# Editing a nanobody against a Cupriavidus RNA-binding protein

The target is an RNA-binding protein from Cupriavidus, or possibly one domain of it. The site spans helix residues, strand residues and nearby loops, mixing positive charges with aromatic and aliphatic side chains. The binder is a 122-residue nanobody. Every structure and binding change here is a computational prediction, not an observation.

Target sequence: MSRLMLTNVDPDATDDDIHAFLRKYGLPDSNILEHLEGDGSRPSVVLTYDDVDAETLHKFAERIHHMFWRGRELVADVMHDRFA

Starting nanobody: QVQLVESGGGSAQPGGSLRLSCAVSGSIDNVLFLGWFRQAPGKQRELVARINVDSGRPNYADSVKGRFTISRDNGWNTVYLQSNSLKPEDSAVYYCNVDKLSGGYLYYDDYWGQGTQVTVSS

Here is the predicted structure of the unmutated complex.
């Protein structure tokens, strides 16, 4: 299980929009997609992949990181375990 | 298959400039990014700059922002890196790279040139 965090996501993008974008860049649909509201200024989503190791997910996070999508520059990070 | 040939490397003084070129041949179908990486001795290969083929938008490493400019011709036959205000820290072998979709999810094909040395005197 590995988790990808996307920050600065267009708040109007649907879950389907997010998955379609990620499929274009080689990621399958996540097993779970969670929205993190925070203060609303830079919305985040966390995508959980049950069967993808962190090393593989890092390659795809590097592909996505700093991409301009729907008027915003994305930040993509693989979430660390506390022992990483 | 994609084949990549770099040129334009060499020696420069601090503050100088070099223009790197990458000749791209073969099919560019499913290419996501064309760009430049570099590797200094004892360090891991790092991204310098790349262009998203779909959007045309460039992306730069923080260490080169404002100093380096990536560009390409209309046909994606040549990718350029204009490297200005060179520093000794920029000394490395520079590699042209293509990041290409493979046939399935979680698969990818990276293509690399053989590299061109850039050396900036201290």
């Amino acid at each position: 299980m590995s988790r990808l965090m996307l920050t600065n996501v267009d708040p109007d993008a649907t879950d389907d929009d997010i998955h379609a974008f990620l499929r274009k860049y080689g990621l399958p649909d996540s097993n779970i997609l969670e929205h993190l509201e925070g203060d609303g200024s830079r919305p985040s989503v966390v995508l959980t992949y049950d069967d993808v190791d962190a090393e593989t997910l890092h390659k795809f996070a590097e592909r996505i990181h700093h991409m301009f999508w729907r008027g915003r520059e994305l930040v993509a990070d693989v979430m660390h375990d506390r022992f990483a | 298959q994609v084949q990549l040939v770099e040129s334009g490397g060499g020696s420069a003084q601090p503050g100088g400039s070099l223009r790197l070129s990458c000749a791209v041949s073969g099919s560019i179908d499913n290419v996501l990014f064309l760009g430049w990486f570099r590797q200094a001795p004892g360090k891991q290969r790092e991204l310098v700059a790349r262009i998203n083929v779909d959007s045309g938008r460039p992306n730069y490493a923080d260490s080169v922002k404002g100093r380096f400019t990536i560009s390409r011709d209309n046909g994606w036959n040549t990718v350029y890196l204009q490297s200005n205000s060179l520093k000794p820290e920029d000394s490395a072998v520079y590699y042209c790279n293509v990041d290409k979709l493979s046939g399935g999810y979680l698969y990818y094909d990276d293509y690399w040139g053989q590299g061109t040395q850039v050396t900036v005197s201290s």

Numbering runs sequentially along each chain rather than following an antibody scheme. The nanobody's CDR1 loop starts out against target Y25, R63 and M67, while CDR2 reaches from K24 to F68. CDR3 lies along the target's G26–P28 loop and the helix carrying F60 and R63.

Each design is compared with the reference, the best design so far. All edits are in the nanobody.

## Y107I

Does Y107I help or harm predicted binding? It helps, and becomes the reference. The CDR3 tyrosine only grazes target F60, and isoleucine makes no lasting contact. Neighbouring L106, however, now nestles against target G26, so the benefit may be indirect, through how the loop settles.

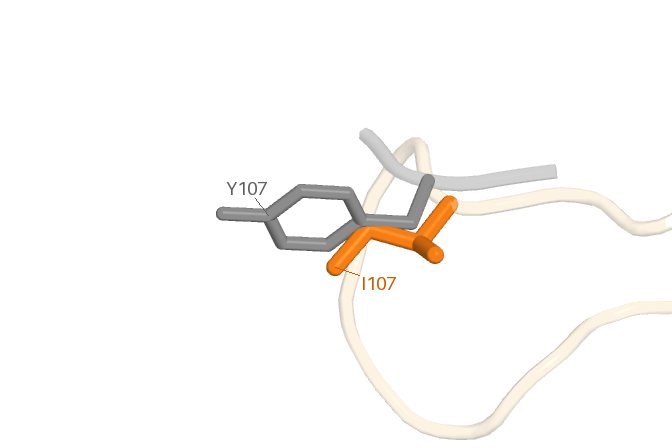
Y107I, with the old side chain gray and the new one orange; target residues, blue in close-ups, are too distant to be drawn here. Throughout, dashed lines are the polar contacts of just the one model drawn; the text follows the consensus of the predictions, so the two can differ.

## D99S

Is predicted binding preserved in the D99S variant? No, it's reduced. In CDR3, D99 forms a salt bridge with target R63. Serine offers only a neutral hydrogen bond, probably a poorer hold on arginine, and the nanobody's F33 loses touch with R63 too.

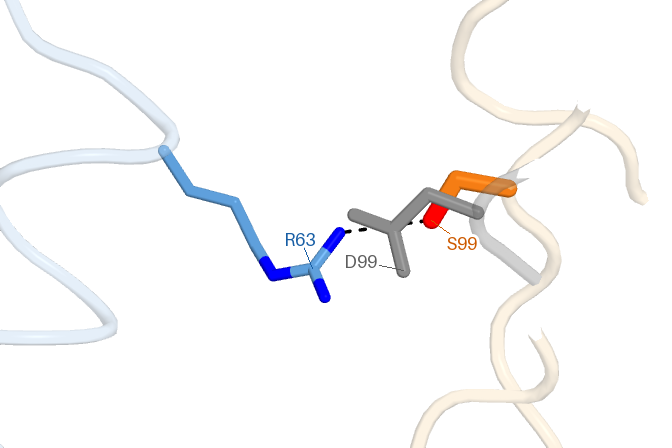
D99S beside target R63.

## Y108D

What does Y108D do to predicted affinity? It lowers it. This CDR3 tyrosine hydrogen-bonds to the backbone of target Y25 and leans on R63. Aspartate keeps neither contact despite its complementary charge, probably for lack of reach. Nearby L106 also slips off target G26 and L27.

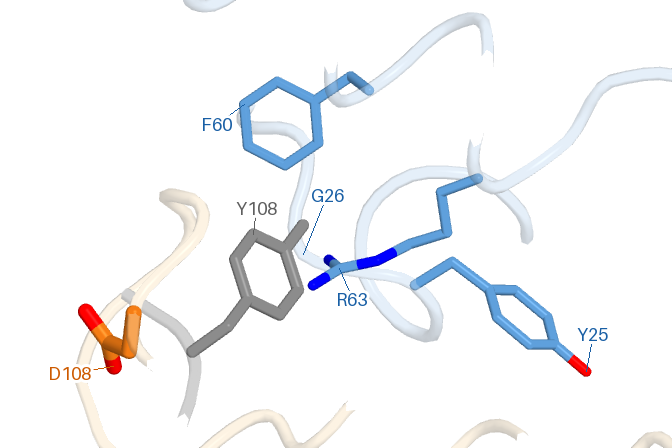
Y108D with target Y25, G26, F60 and R63.

## R57Y, D99E and L101R

Do R57Y, D99E and L101R together help or harm? They harm predicted binding badly. In the reference, R57 in CDR2 rests on target F68, while in CDR3 D99 pairs with R63 and L101 touches G26. The variant has no reliable modelled position on the target, and no single edit can be blamed.

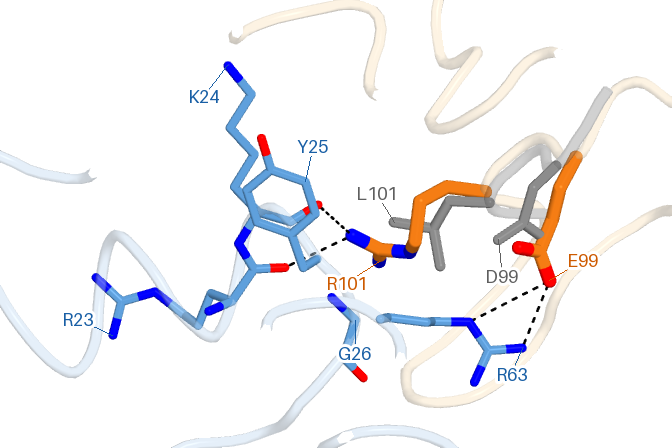
L101R and D99E with target R23, K24, Y25, G26 and R63.

## F33T, R50I and D54G

Is binding preserved with F33T, R50I and D54G? No, it's predicted to fall steeply, with no convincing complex. The edits remove a CDR1 ring lying against target Y25, R63 and M67, a CDR2 hydrogen bond to R63's backbone, and a CDR2 salt bridge to K24. Any of these losses could matter.

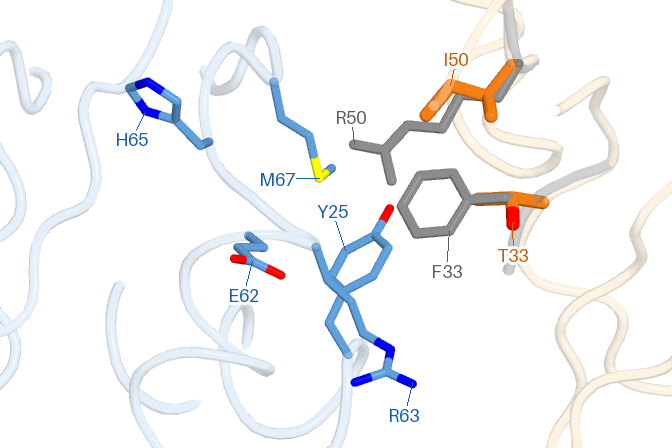
F33T and R50I laid onto the earlier design's pose, with target Y25, E62, R63, H65 and M67.

## D110H

What does D110H do to predicted affinity? It leaves it about unchanged, and the reference stays. Aspartate and histidine alike only brush target R63 from this CDR3 position. Although the nanobody's F33 loses its R63 contact, the charge at 110 seems to contribute little.

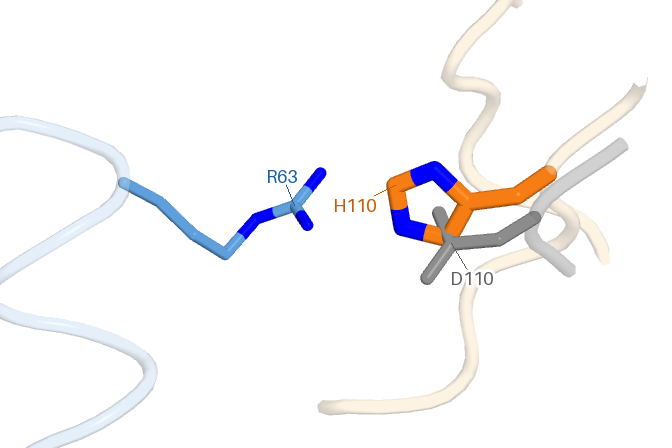
D110H near target R63.

## L106N

Does L106N help or harm? It does major harm to predicted binding. This CDR3 leucine fits among target G26, L27, P28, V52, T56 and F60, and its backbone hydrogen-bonds to that of G26. Polar asparagine is a poor match for such a greasy patch and holds none of these contacts. The nanobody's Y108 also loses its bond to target Y25, and a new salt bridge from D110 to target K59 does not compensate.

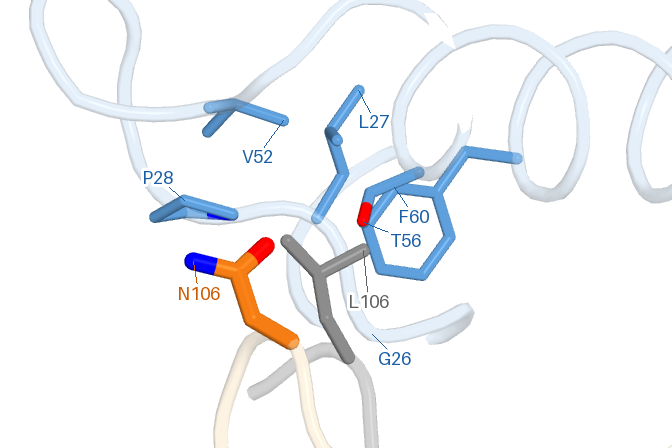
L106N with target G26, L27, P28, V52, T56 and F60.

## D54G

Is predicted binding preserved with D54G alone? No, it's greatly reduced. Glycine removes the side chain that lies against target K24 and pairs with its charge, and may loosen CDR2 as well. No dependable complex emerges. This edit could by itself account for the earlier result with F33T and R50I, though that does not clear them.

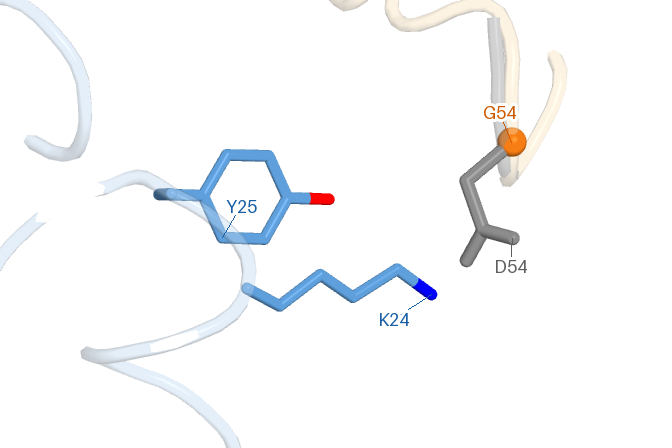
D54G laid onto the earlier design's pose, with target K24 and Y25.

## D99F

What does D99F do to predicted affinity? It raises it, and joins the reference. The salt bridge to target R63 gives way to a ring resting against the arginine, while the nanobody's L106 loses contact with target F60. Aromatic faces pair well with arginine's flat, charged tip, which may explain why phenylalanine outdoes both aspartate and serine.

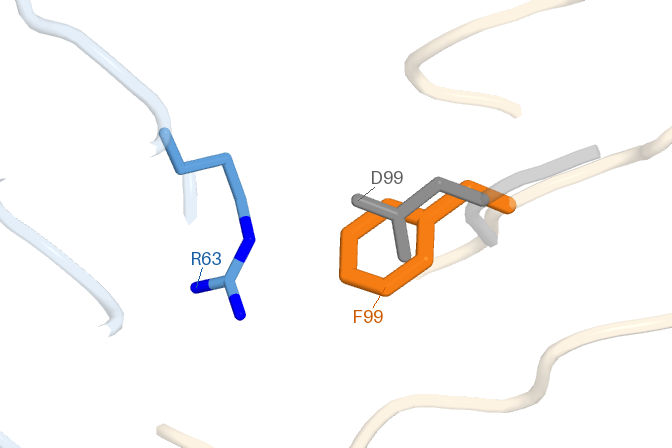
D99F beside target R63.

## L32M, F33Y and Y108W

Do L32M, F33Y and Y108W help or harm? Together they severely harm predicted binding, leaving no trustworthy pose. All three original residues contact target Y25, with F33 also touching M67 and Y108 hydrogen-bonding to R63. Longer or bulkier replacements may crowd this region, but their individual effects cannot be separated.

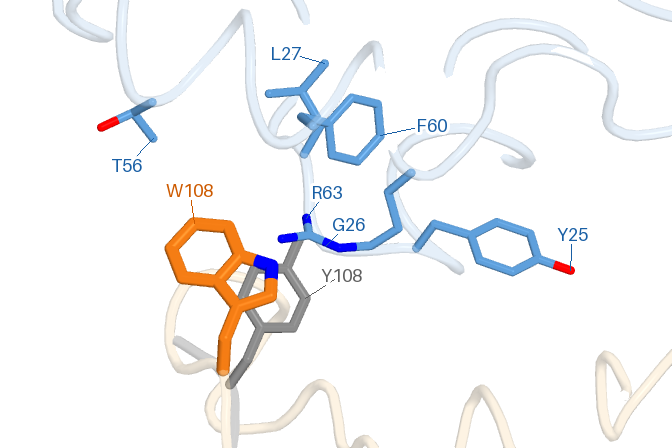
Y108W laid onto the earlier design's pose, with target Y25, G26, L27, T56, F60 and R63.

## R50D

Is predicted binding preserved in the R50D variant? No, it drops sharply. R50 in CDR2 hydrogen-bonds to the backbone of target R63, whereas aspartate forms a salt bridge with its side chain. The nanobody's F37 and N97 also engage R63, but Y108 no longer lies against it and L106 leaves target G26. The new charge pair seems to cost a better arrangement.

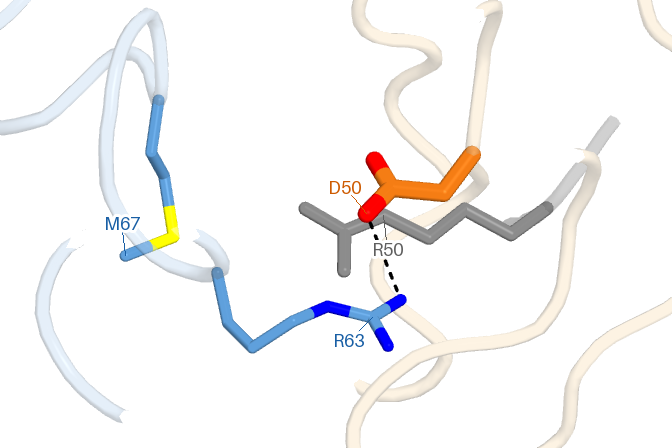
R50D with target R63 and M67.

## L32R

What does L32R do to predicted affinity? It lowers it. Leucine in CDR1 sits against target Y25, but the variant docks differently, with arginine touching target L36. A long, charged side chain may be unwelcome where leucine fits.

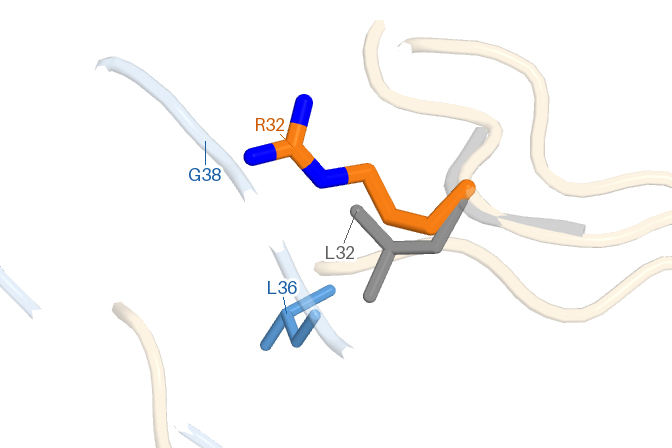
L32R with target L36 and G38, the old binder laid onto the new pose.

## F99V

Does F99V help or harm? It greatly harms predicted binding, and the nanobody cannot be placed with confidence. Valine offers target R63 neither phenylalanine's broad face nor the polar partner that aspartate or serine supplies. Being hydrophobic is apparently not enough here.

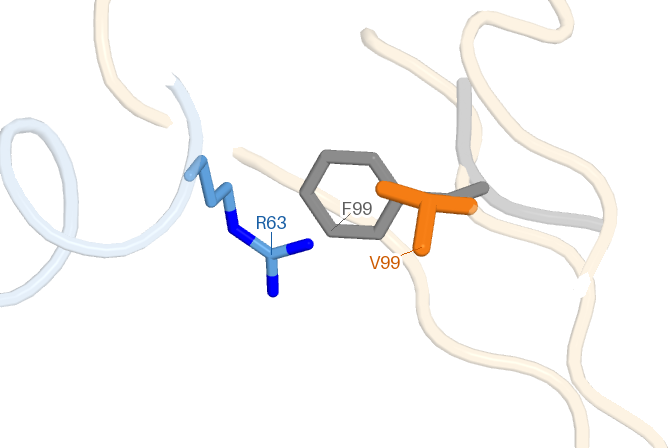
F99V beside target R63.

## R57Y, K100R and L101R

Is predicted binding preserved with R57Y, K100R and L101R? It's preserved and improved, and all three enter the reference. Y57 keeps the contact with target F68 and adds a hydrogen bond to E73. R101 still touches target G26 and now hydrogen-bonds to the backbone of R23 and K24, which leucine's side chain cannot do. Neither lysine nor arginine at CDR3 position 100 holds a contact. The nanobody's N59 also gains a bond to target H66's backbone.

The credit belongs to the set. R57Y and L101R fared badly alongside D99E, which casts suspicion on the glutamate, although F99 and R100 also distinguish this design.

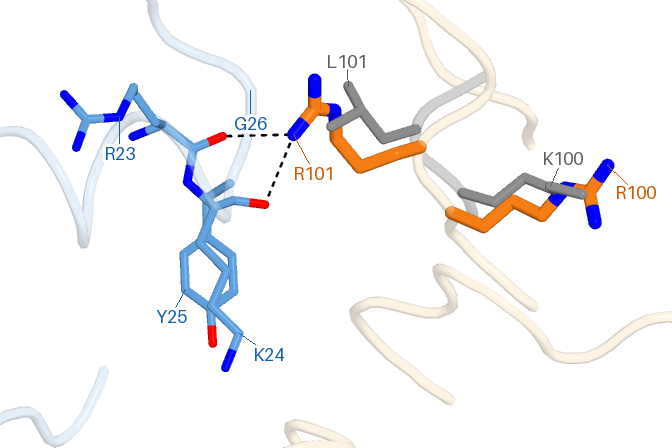
L101R and K100R with target R23, K24, Y25 and G26.

## F33L

What does F33L do to predicted affinity? It lowers it substantially. Leucine still reaches target R63 and M67 but misses Y25, and the nanobody's Y108 stops lying against Y25 and R63. New contacts from R50 and N59 do not make up for this. The ring appears to hold this cluster together.

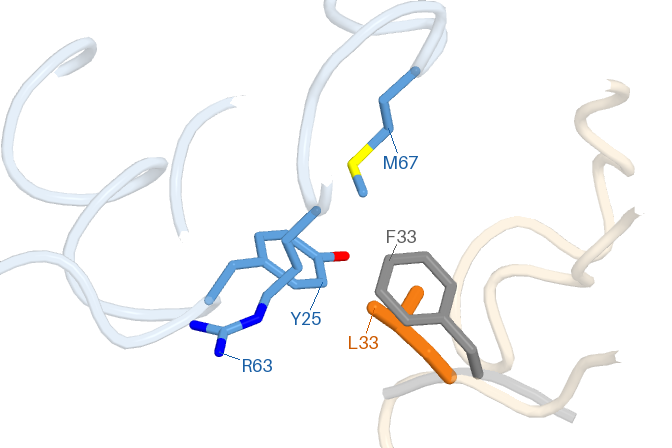
F33L with target Y25, R63 and M67.

## S55D

Does S55D help or harm predicted binding? It helps, and is carried forward. Serine at this CDR2 position has no stable target contact, and aspartate merely skims F68. Nearby Y57 now also rests against target E73, hinting at a small loop adjustment, but the contacts do not fully explain the gain.

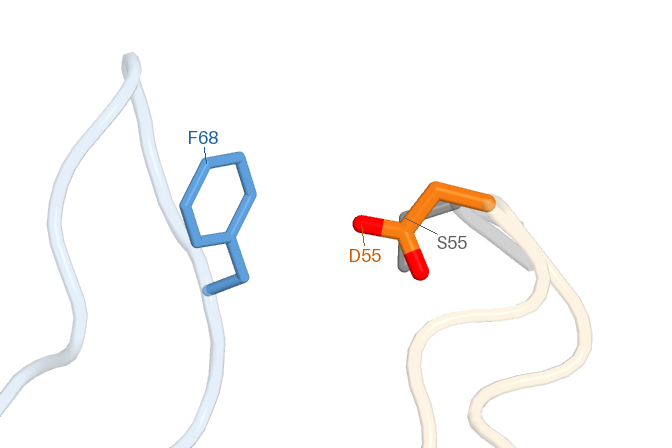
S55D near target F68.

## The resulting nanobody

The best design overall carries S55D, R57Y, D99F, K100R, L101R and Y107I. It is predicted to bind far better than the starting nanobody, with a confidently modelled interface.

Final sequence: QVQLVESGGGSAQPGGSLRLSCAVSGSIDNVLFLGWFRQAPGKQRELVARINVDDGYPNYADSVKGRFTISRDNGWNTVYLQSNSLKPEDSAVYYCNVFRRSGGYLIYDDYWGQGTQVTVSS

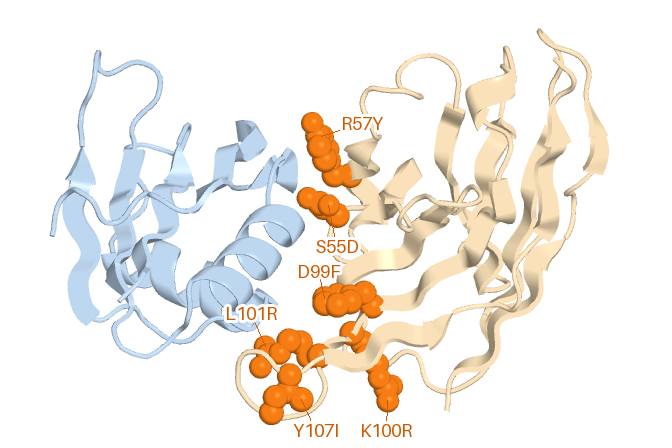
The whole final complex, with the target pale blue, the binder pale orange and side chains that differ from the start as orange spheres.

## What this target wants

The predictions favor aromatic side chains around target Y25 and R63: phenylalanine at nanobody positions 33 and 99, and tyrosine at 108, with leucine at 32 beside them. They also favor hydrophobic L106 in the patch by target L27, P28 and V52, acidic D54 opposite K24, and R50 reaching R63's backbone.

Further out, the favored combination includes Y57 against target F68 and E73, and R101 donating hydrogen bonds to the backbone of R23 and K24. I107 and D55 seem to help indirectly, while position 110 tolerates histidine.

The predictions argue against swapping the central rings for smaller side chains, enlarging positions 32, 33 and 108 together, making 106 polar or stripping the side chain from 54. They also discourage adding acids simply because R63 is positive: aspartate loses to the favored residue at 50, 99 and 108 alike.